The binder, an antibody Fv, covers a patch of strands and loops on NAD kinase from Syntrophomonas wolfei, where charged and polar side chains mingle with a few hydrophobic ones.

Target: MKIILVNNRFKENTEKKAQEIAGQLSALNVEVIIDNGLDEPYAGTVDFIMVLGGDGTMLRAARRYGQRAIPVLGVNMGTVGFLSNIEINELAEYLPLILREEYSLEARMMLEVAVFQQQSLLTRVFCLNELLLRSNSPRMLSFALEISGQKLEPYRGDGLIVSTTTGSTAYSLSAGGPIADPQLDAFIVTPVASHIINKRPLVVSPEREISLHLLEEREAIIGIDGQIKMDFGAENRVLIKRAPHPLLMVNLKAKPFFTSIDRSLQRQ

Starting binder: VH: QVQLVESGGGVVQPGRSLRLSCTASGFTFSSFNVHWVRQAPGKGLEWVAAITYEGSNTYYAESVKGRFTISRDNSKNILFLQMDSLRLEDTAVYYCAKDRIWYTFAFYGMDVWGQGTLVTFSS VL: DIQMTQSPSSVSASVGDRVTITCRASQGIKKWLNWYQQKPGKAPKLLIYAAKLRQSGVPSRFSGSGSGSDFTLTISSLQPEDFATYYCQQDNNEPLTFGGGTKVEHK

The two are predicted to dock like this:
């Protein structure tokens, strides 16, 4: 059995803990590849991915490995997020189940994002939460949104979020989008700080293709999962569709989504 | 240079068929939607048909639906208009035109036009 | 089908004049309206897209305005090369449709 162990080298305890867990796994004849974010993603075949850290570390793992259809387990090392399944102090208890592959999988839709300059593909990335288009100056953007070739009224404002249902509790929520059940497949399209009051969030079939381009020259940026940033101008176009493979999240311990929402709503 | 060149116009008899071609150069033809637009002598512009960049969707003006077929060969950078059951009211200069936005199923304006090819009728 | 009605059908003007051409859609087309210029014996040239945005290389004396059903092309100070026929065209709905044209002629 070969495992990738993903951590964040910039968190004080995760690097040390990753080495301890790697030692424990090696003692059980499990081959371990450590991905701390410094090197290119491991290119070889693996059976399992274990993410040590919070939601941000899971987002990076999803972007790196999510299209490989490999089970991904979130292991919390501090504040419990939406994407961890077990606590670090429970790992020894669940390790026999992991090694015997006695767990269920929850599929989480991902976005495939293609950014073009003119006709040339600049980059293709996969993300778990959202794509953000936003102004990079005091001036508002004017931009076109297409959904499967259907042109909506031109948007004017600070930007737009296209998120998965998993991403519905991230930036989309802060911008006024709905909370969505992460077991649903859908796009959620949420305007950001719009001066056009009548633009409402949209929930869109995952079979649709979404595209964005600026209608006039402005300085803008594209953000991916709040972690990747790139310049975006009038010469650029972005295409968004459902990624070919969902993230396969390991479920060892029941983690009720709707109870967490209630607590979050009470804090509003 | 970005260029579109129409060919295949000429004099035909009513009820016959004609195939127009439009050769594209200087841009990535397979990335753009393309159109046929016609103009009868002394008259205004009339949109005839369009086809999306991968060839998957076609659209027609009501006046030509069922008689005309738009198609494209992206390997050869050629747009076609097959005109069947031709009528006297089809007399026009036929232009091909490129839509301005790439990789879309929508239309955003025709930014490059050919010189046109004339279709007329003998009695 | 969306009918596009242009007015006037022709305008006699002198160099330096302000020329205004209007275009009305038979139903709402948001801002999805283009303007083209055509000189005799030549192919049309795109001037304005999305109601008000100038195509690359189009002089600033050309401006577009409007939304919904009513649109205007304005030439702020007519130049000798501006004597031509002007067409509006909507791309909100298939089939795409042109207005009847407005001929701008030397007085």
């Amino acid at each position: 059995m070969k495992i990738i162990l993903v951590n964040n080298r910039f968190k004080e305890n995760t690097e040390k803990k990753a080495q301890e867990i790697a030692g424990q796994l090696s003692a059980l004849n499990v081959e371990v590849i450590i991905d701390n974010g410094l090197d290119e993603p491991y290119a070889g075949t693996v059976d399992f991915i274990m993410v040590l850290g919070g939601d941000g570390t899971m987002l990076r793992a999803a972007r790196r490995y999510g299209q490989r259809a490999i089970p991904v387990l979130g292991v919390n090392m501090g504040t419990v997020g939406f994407l961890s399944n077990i606590e670090i102090n429970e790992l020894a208890e669940y390790l026999p189940l992991i090694l015997r592959e006695e767990y269920s999988l929850e599929a989480r839709m991902m976005l495939e994002v293609a950014v073009f300059q003119q006709q040339s593909l600049l980059t293709r990335v996969f993300c778990l939460n959202e794509l953000l288009l936003r102004s990079n100056s005091p001036r508002m953007l004017s931009f076109a949104l297409e959904i499967s070739g259907q042109k909506l009224e031109p948007y004017r404002g600070d930007g737009l979020i296209v998120s998965t249902t998993t991403g519905s509790t991230a930036y989309s929520l802060s911008a006024g989008g709905p909370i969505a059940d992460p077991q649903l497949d859908a796009f959620i399209v949420t305007p950001v700080a719009s001066h056009i009051i009548n633009k409402r969030p949209l929930v869109v079939s995952p079979e649709r293709e979404i595209s964005l381009h600026l209608l006039e020259e402005r300085e803008a940026i594209i953000g991916i999962d709040g972690q990747i940033k790139m310049d975006f101008g009038a010469e650029n176009r972005v295409l968004i569709k459902r990624a070919p493979h969902p993230l396969l999240m390991v479920n060892l311990k029941a983690k009720p989504f709707f109870t967490s929402i209630d607590r979050s709503l009470q804090r509003q | 240079q970005v260029q579109l060149v129409e060919s295949g116009g000429g004099v035909v008899q009513p009820g016959r068929s004609l195939r127009l071609s439009c050769t594209a150069s200087g841009f990535t033809f397979s990335s753009f939607n393309v159109h046929w637009v016609r103009q009868a002598p002394g008259k205004g512009l009339e949109w005839v048909a369009a086809i999306t960049y991968e060839g998957s969707n076609t659209y027609y003006a009501e006046s030509v639906k069922g008689r005309f077929t738009i198609s494209r060969d992206n390997s050869k950078n050629i747009l076609f208009l097959q005109m069947d059951s031709l009528r006297l009211e089809d007399t026009a200069v036929y232009y091909c035109a490129k839509d301005r936005i790439w990789y879309t199923f929508a239309f955003y304006g025709m930014d490059v036009w050919g010189q046109g090819t004339l279709v007329t009728f003998s009695s | 089908d969306i009918q596009m009605t242009q007015s006037p059908s022709s305008v006699s003007a002198s160099v330096g004049d302000r020329v205004t051409i209007t275009c009305r859609a038979s139903q709402g087309i948001k801002k999805w309206l283009n303007w083209y210029q055509q000189k005799p014996g030549k192919a049309p040239k795109l001037l304005i897209y999305a109601a008000k945005l100038r195509q690359s290389g189009v002089p600033s004396r050309f401006s577009g305005s409007g939304s919904g059903s009513d649109f205007t092309l304005t030439i702020s100070s007519l130049q000798p090369e501006d004597f031509a026929t002007y067409y509006c065209q909507q791309d909100n709905n298939e089939p795409l449709t042109f207005g009847g044209g407005t001929k701008v002629e030397h007085k």

Numbering is sequential along each chain. Binder residues are marked VH or VL, and unmarked residues are the target's. All structures and binding effects come from computer modelling and scoring, not from measurement.

## VH Y108→F and VL D91→W

What happens when VH Y108→F in CDR-H3 is paired with VL D91→W in CDR-L3?

Prediction: Predicted binding is far weaker, so the starting design remains the current lead. VH Y108 hydrogen-bonds to E146, and VL D91 forms a salt bridge with K151. The new side chains can do neither, and the variant cannot be placed reliably on the target. Either substitution could be responsible.

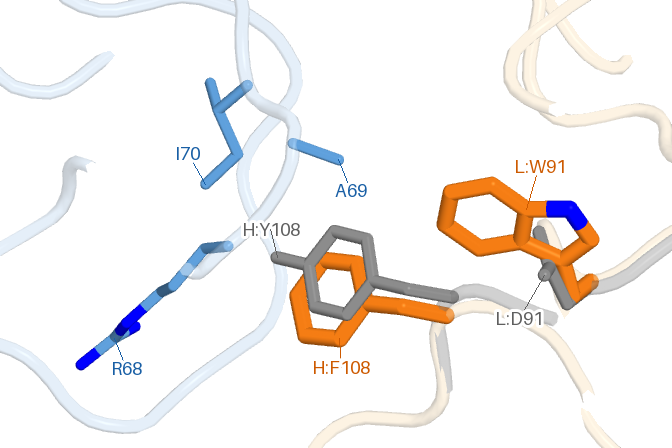
VH Y108→F and VL D91→W, with the old binder overlaid on the new pose: old side chains gray, new ones orange, and target R68, A69 and I70 blue. Throughout, dashed lines are the polar contacts of just the one model drawn; some don't hold up in repeat predictions, and the text doesn't count them.

## VH W102→Y and VL L53→F

How does VH W102→Y in CDR-H3 fare alongside VL L53→F in CDR-L2?

Prediction: The pair is predicted to boost binding greatly, and this variant becomes the current lead. Like tryptophan, tyrosine lies against Q118, Q119 and R237 and hydrogen-bonds to the Q118 backbone. It adds packing with F116 and bonds to the backbones of E235 and R237. VL F53 keeps leucine's contacts with L215 and E216 and also reaches S142. Both substitutions may contribute.

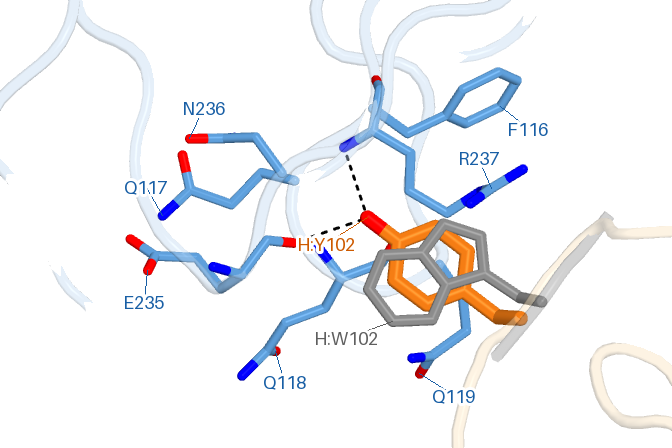
VH W102→Y among F116, Q118, Q119, E235 and R237.

## VH Y108→V

What does VH Y108→V do on its own?

Prediction: It is predicted to destabilize the complex severely and is dropped. Tyrosine rests against K151 and H213 while bonding to E146. Valine is short and nonpolar, probably unfit for either job, and the binder's position becomes uncertain.

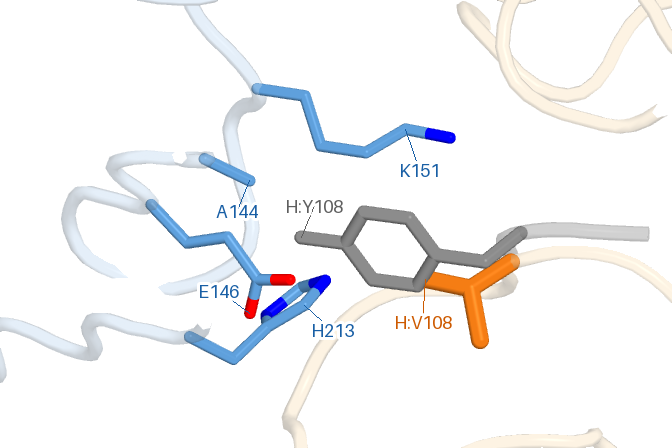
VH Y108→V with A144, E146, K151 and H213.

## VH Y102→N

How does a small amide compare with a ring in VH Y102→N?

Prediction: The variant is far inferior by the score, and tyrosine stays. Asparagine still bonds to the Q118 backbone, but loses the ring's packing and its bonds to the E235 and R237 backbones. New contacts between VH T28 and Q119 apparently cannot compensate.

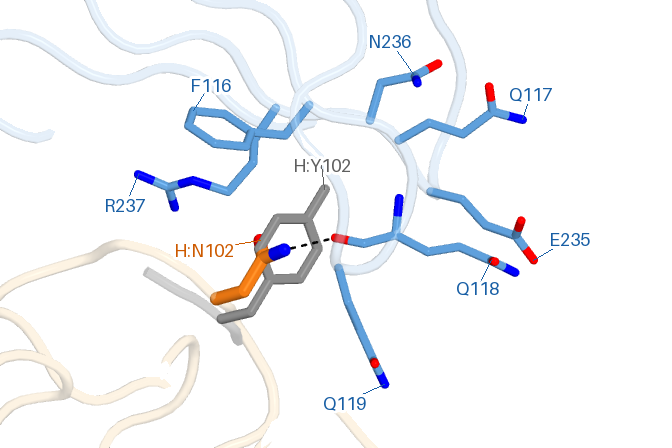
VH Y102→N beside F116, Q118, Q119, E235 and R237.

## VH T104→N

Further along CDR-H3, what follows from VH T104→N?

Prediction: Predicted binding is weaker, leaving the current lead unchanged. Asparagine keeps threonine's hydrogen bond to E146 and adds one to S211, but the backbones of VH Y102 and VH Y103 lose their bonds to R237. The longer side chain may nudge the loop out of position.

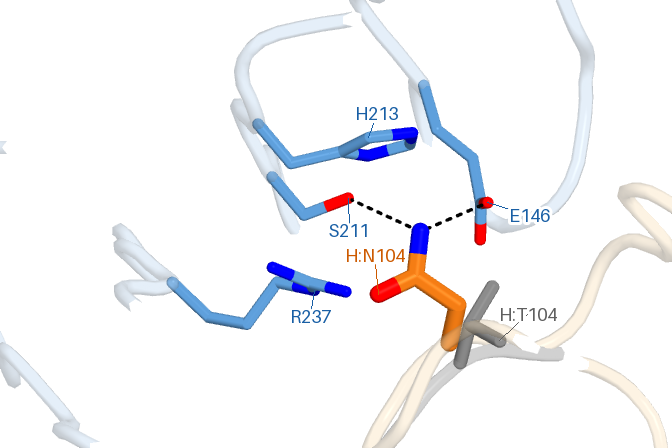
VH T104→N with E146, S211, H213 and R237.

## VL K30→N

What is the effect of removing a CDR-L1 charge with VL K30→N?

Prediction: Predicted binding is essentially unchanged, and lysine is kept. Lysine touches L152 and E153 without forming a salt bridge, while asparagine touches only E153. The charge seems to matter little here.

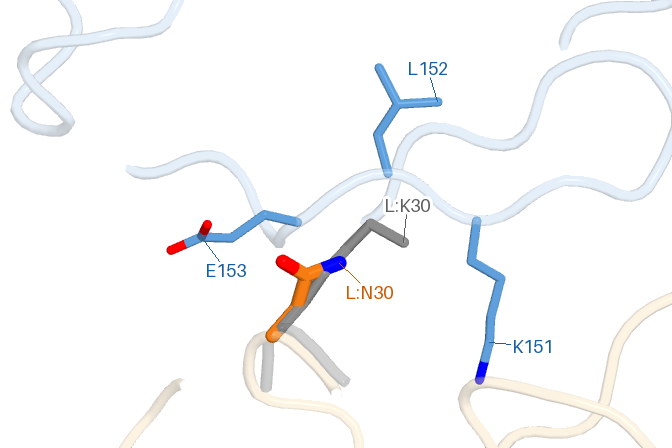
VL K30→N near K151, L152 and E153.

## VH T104→S

What comes of trimming a methyl group with VH T104→S?

Prediction: The substitution is predicted to stabilize the complex slightly and joins the current lead. Serine preserves the hydrogen bond to E146, and VH A106 now rests against G149. A smaller side chain may let the loop settle closer.

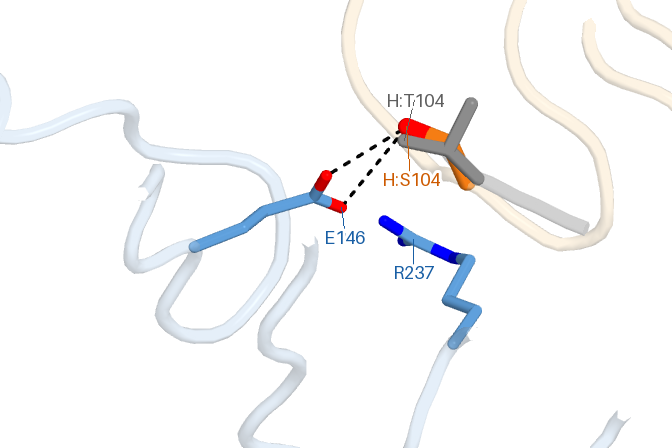
VH T104→S with E146 and R237.

## VH Y102→N and VH S104→E

How do VH Y102→N and VH S104→E behave together?

Prediction: They are predicted to diminish binding sharply, and neither is kept. The tyrosine's packing disappears again. Glutamate bonds to S211 and H213, but replaces serine's bond to E146 with a negative charge beside that acidic residue. Repulsion is plausible, although VH Y102→N was already very costly alone.

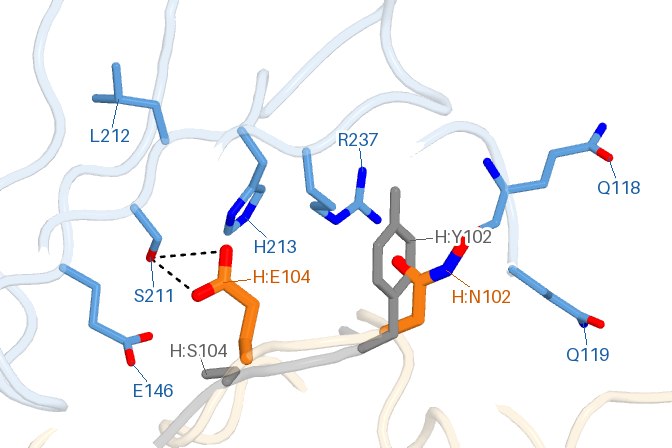
VH Y102→N and VH S104→E with Q118, Q119, E146, S211, H213 and R237.

## VH Y102→S and VL E94→K

What if VH Y102→S accompanies a charge reversal in CDR-L3, VL E94→K?

Prediction: This variant is inferior by the score and is set aside. Serine retains the bond to the Q118 backbone but none of the ring's packing. VL E94 has no steady target contact, and its replacement only grazes G149, while VL K31 gains a salt bridge with E153. The missing ring is the likelier cause.

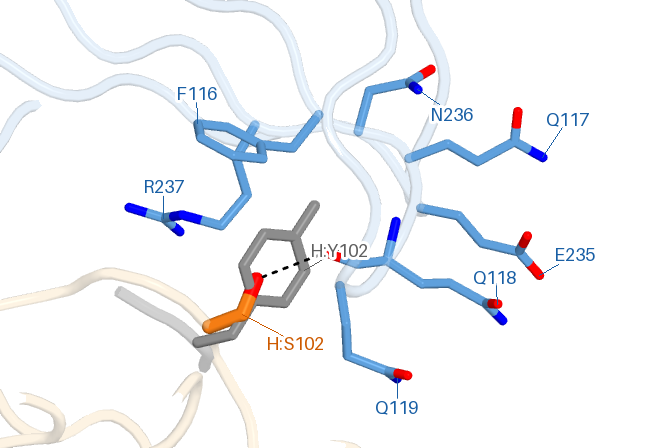
VH Y102→S among F116, Q118, Q119, E235 and R237.

## VH F105→H and VL E94→R

Where does the combination of VH F105→H in CDR-H3 and VL E94→R rank?

Prediction: It is slightly superior by the score, and both substitutions enter the current lead. Histidine, like phenylalanine, bonds to E146 through its backbone. Arginine hydrogen-bonds to the G149 backbone from a position that had no steady partner. That bond could explain the gain, but neither substitution is tested alone.

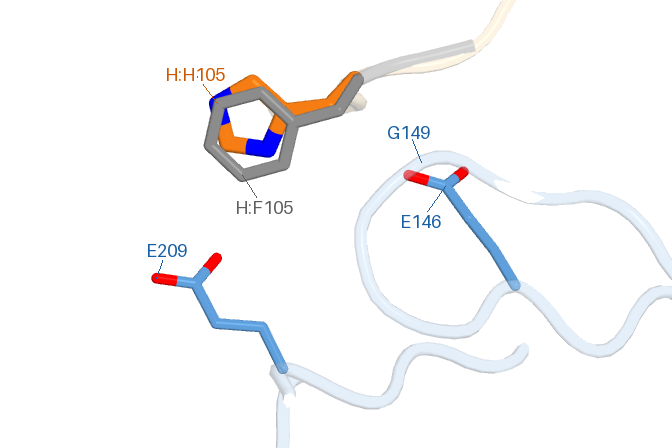
VH F105→H with E146, G149 and E209.

## VL K31→R and VL W32→E

How does the complex respond to VL K31→R and VL W32→E in CDR-L1?

Prediction: Predicted binding is much weaker, and the current lead stands. VL K31 touches P154, while VL W32 spreads over A144, K151, P154 and L215 and bonds to the L152 backbone. The variant has no dependable modelled pose. Exchanging that broad ring for a carboxylate is probably the greater disruption, though the effects cannot be separated.

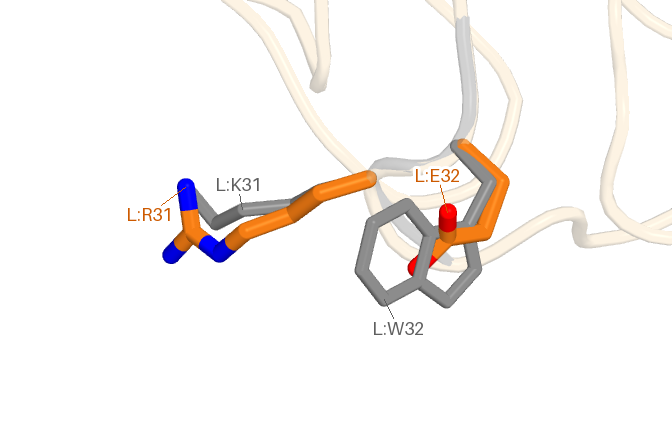
VL K31→R and VL W32→E, with the old binder superimposed on the new pose.

## VH Y102→Q and VH A106→L

What results from VH Y102→Q together with VH A106→L in CDR-H3?

Prediction: The pair is predicted to destabilize the complex greatly and is discarded. Glutamine bonds to the backbones of Q118, Q119 and E235, yet packs only against Q118. Leucine touches E146, G149 and K151 as alanine does, but the VH H105 backbone loses its bond to E146. Reduced packing and crowding may both play a part.

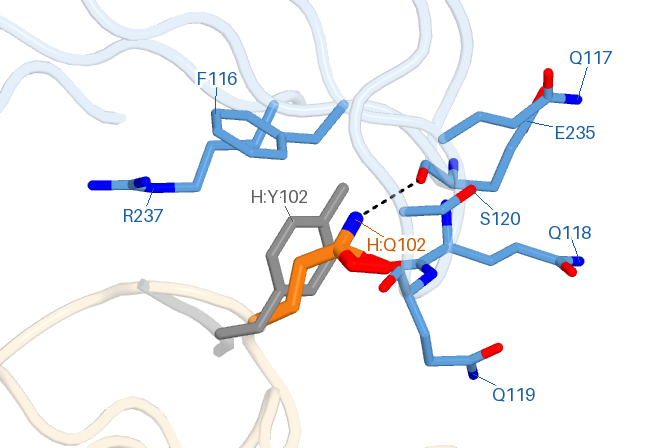
VH Y102→Q beside F116, Q118, Q119, E235 and R237.

## VH A106→R

What does a positive charge near E146 bring in VH A106→R?

Prediction: Binding is predicted to diminish steeply, so alanine stays. Arginine keeps alanine's neighbours and bonds to the G149 backbone, but forms no salt bridge with E146. Backbone bonds from VH H105 to E146 and from VH Y103 to R237 vanish, suggesting that bulk here displaces the loop.

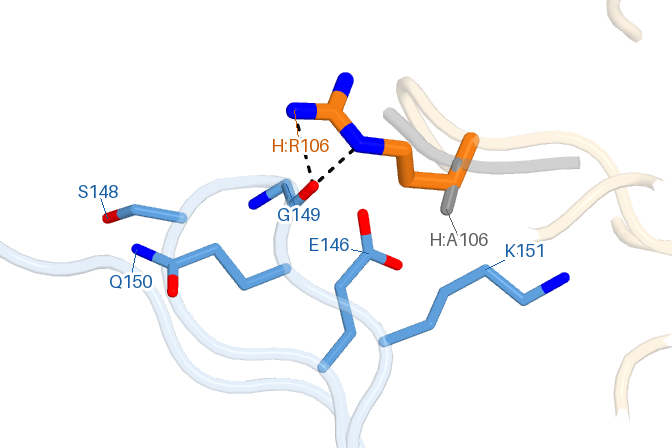
VH A106→R with E146, G149 and K151.

## VH I101→L and VH H105→L

How do the CDR-H3 substitutions VH I101→L and VH H105→L compare with the current lead?

Prediction: Predicted binding is weaker, and neither is adopted. VH L101 meets H213 and R237 as isoleucine does, and VH L105 keeps the backbone bond to E146. Apart from a lost bond between the VH Y103 backbone and R237, the contacts offer little explanation.

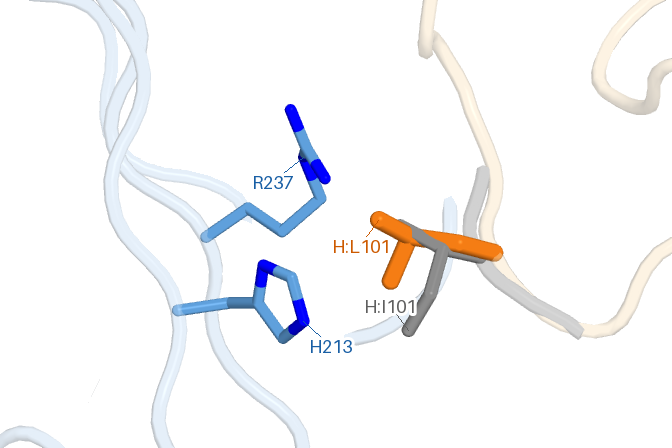
VH I101→L with H213 and R237.

## What this target wants

The best design carries VH W102→Y, VH T104→S, VH F105→H, VL L53→F and VL E94→R, and its predicted binding is far stronger than the starting design's.

Final binder: VH: QVQLVESGGGVVQPGRSLRLSCTASGFTFSSFNVHWVRQAPGKGLEWVAAITYEGSNTYYAESVKGRFTISRDNSKNILFLQMDSLRLEDTAVYYCAKDRIYYSHAFYGMDVWGQGTLVTFSS VL: DIQMTQSPSSVSASVGDRVTITCRASQGIKKWLNWYQQKPGKAPKLLIYAAKFRQSGVPSRFSGSGSGSDFTLTISSLQPEDFATYYCQQDNNRPLTFGGGTKVEHK

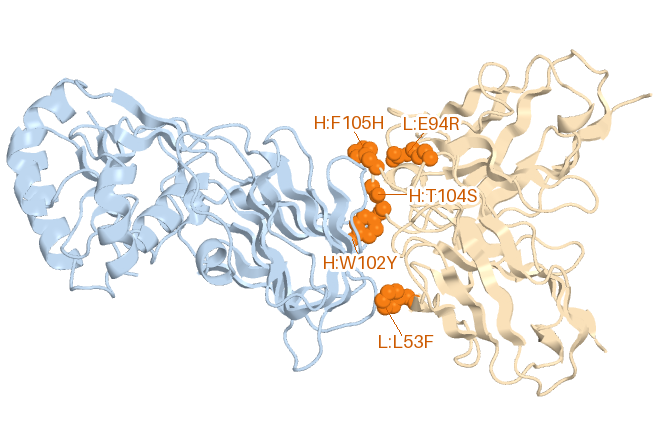
The whole final complex, with the target pale blue, the binder pale orange and side chains that differ from the start as orange spheres.

The predictions favor an interface built around CDR-H3. Tyrosine at VH 102 combines packing against F116, Q118, Q119 and R237 with hydrogen bonds to the target's backbone. Around E146, they favor a small hydroxyl side chain at VH 104, alanine at VH 106 and tyrosine at VH 108.

On VL, they favor keeping tryptophan at VL 32 and the aspartate at VL 91 that pairs with K151. Phenylalanine at VL 53 and arginine at VL 94 may help. All of this VL evidence comes from paired substitutions.

The predictions argue against nonaromatic polar residues at VH 102, longer or acidic ones at VH 104, bulk at VH 106 and valine at VH 108. They also suggest that a new side-chain hydrogen bond is a poor trade when CDR-H3 loses backbone bonds to E146 or R237.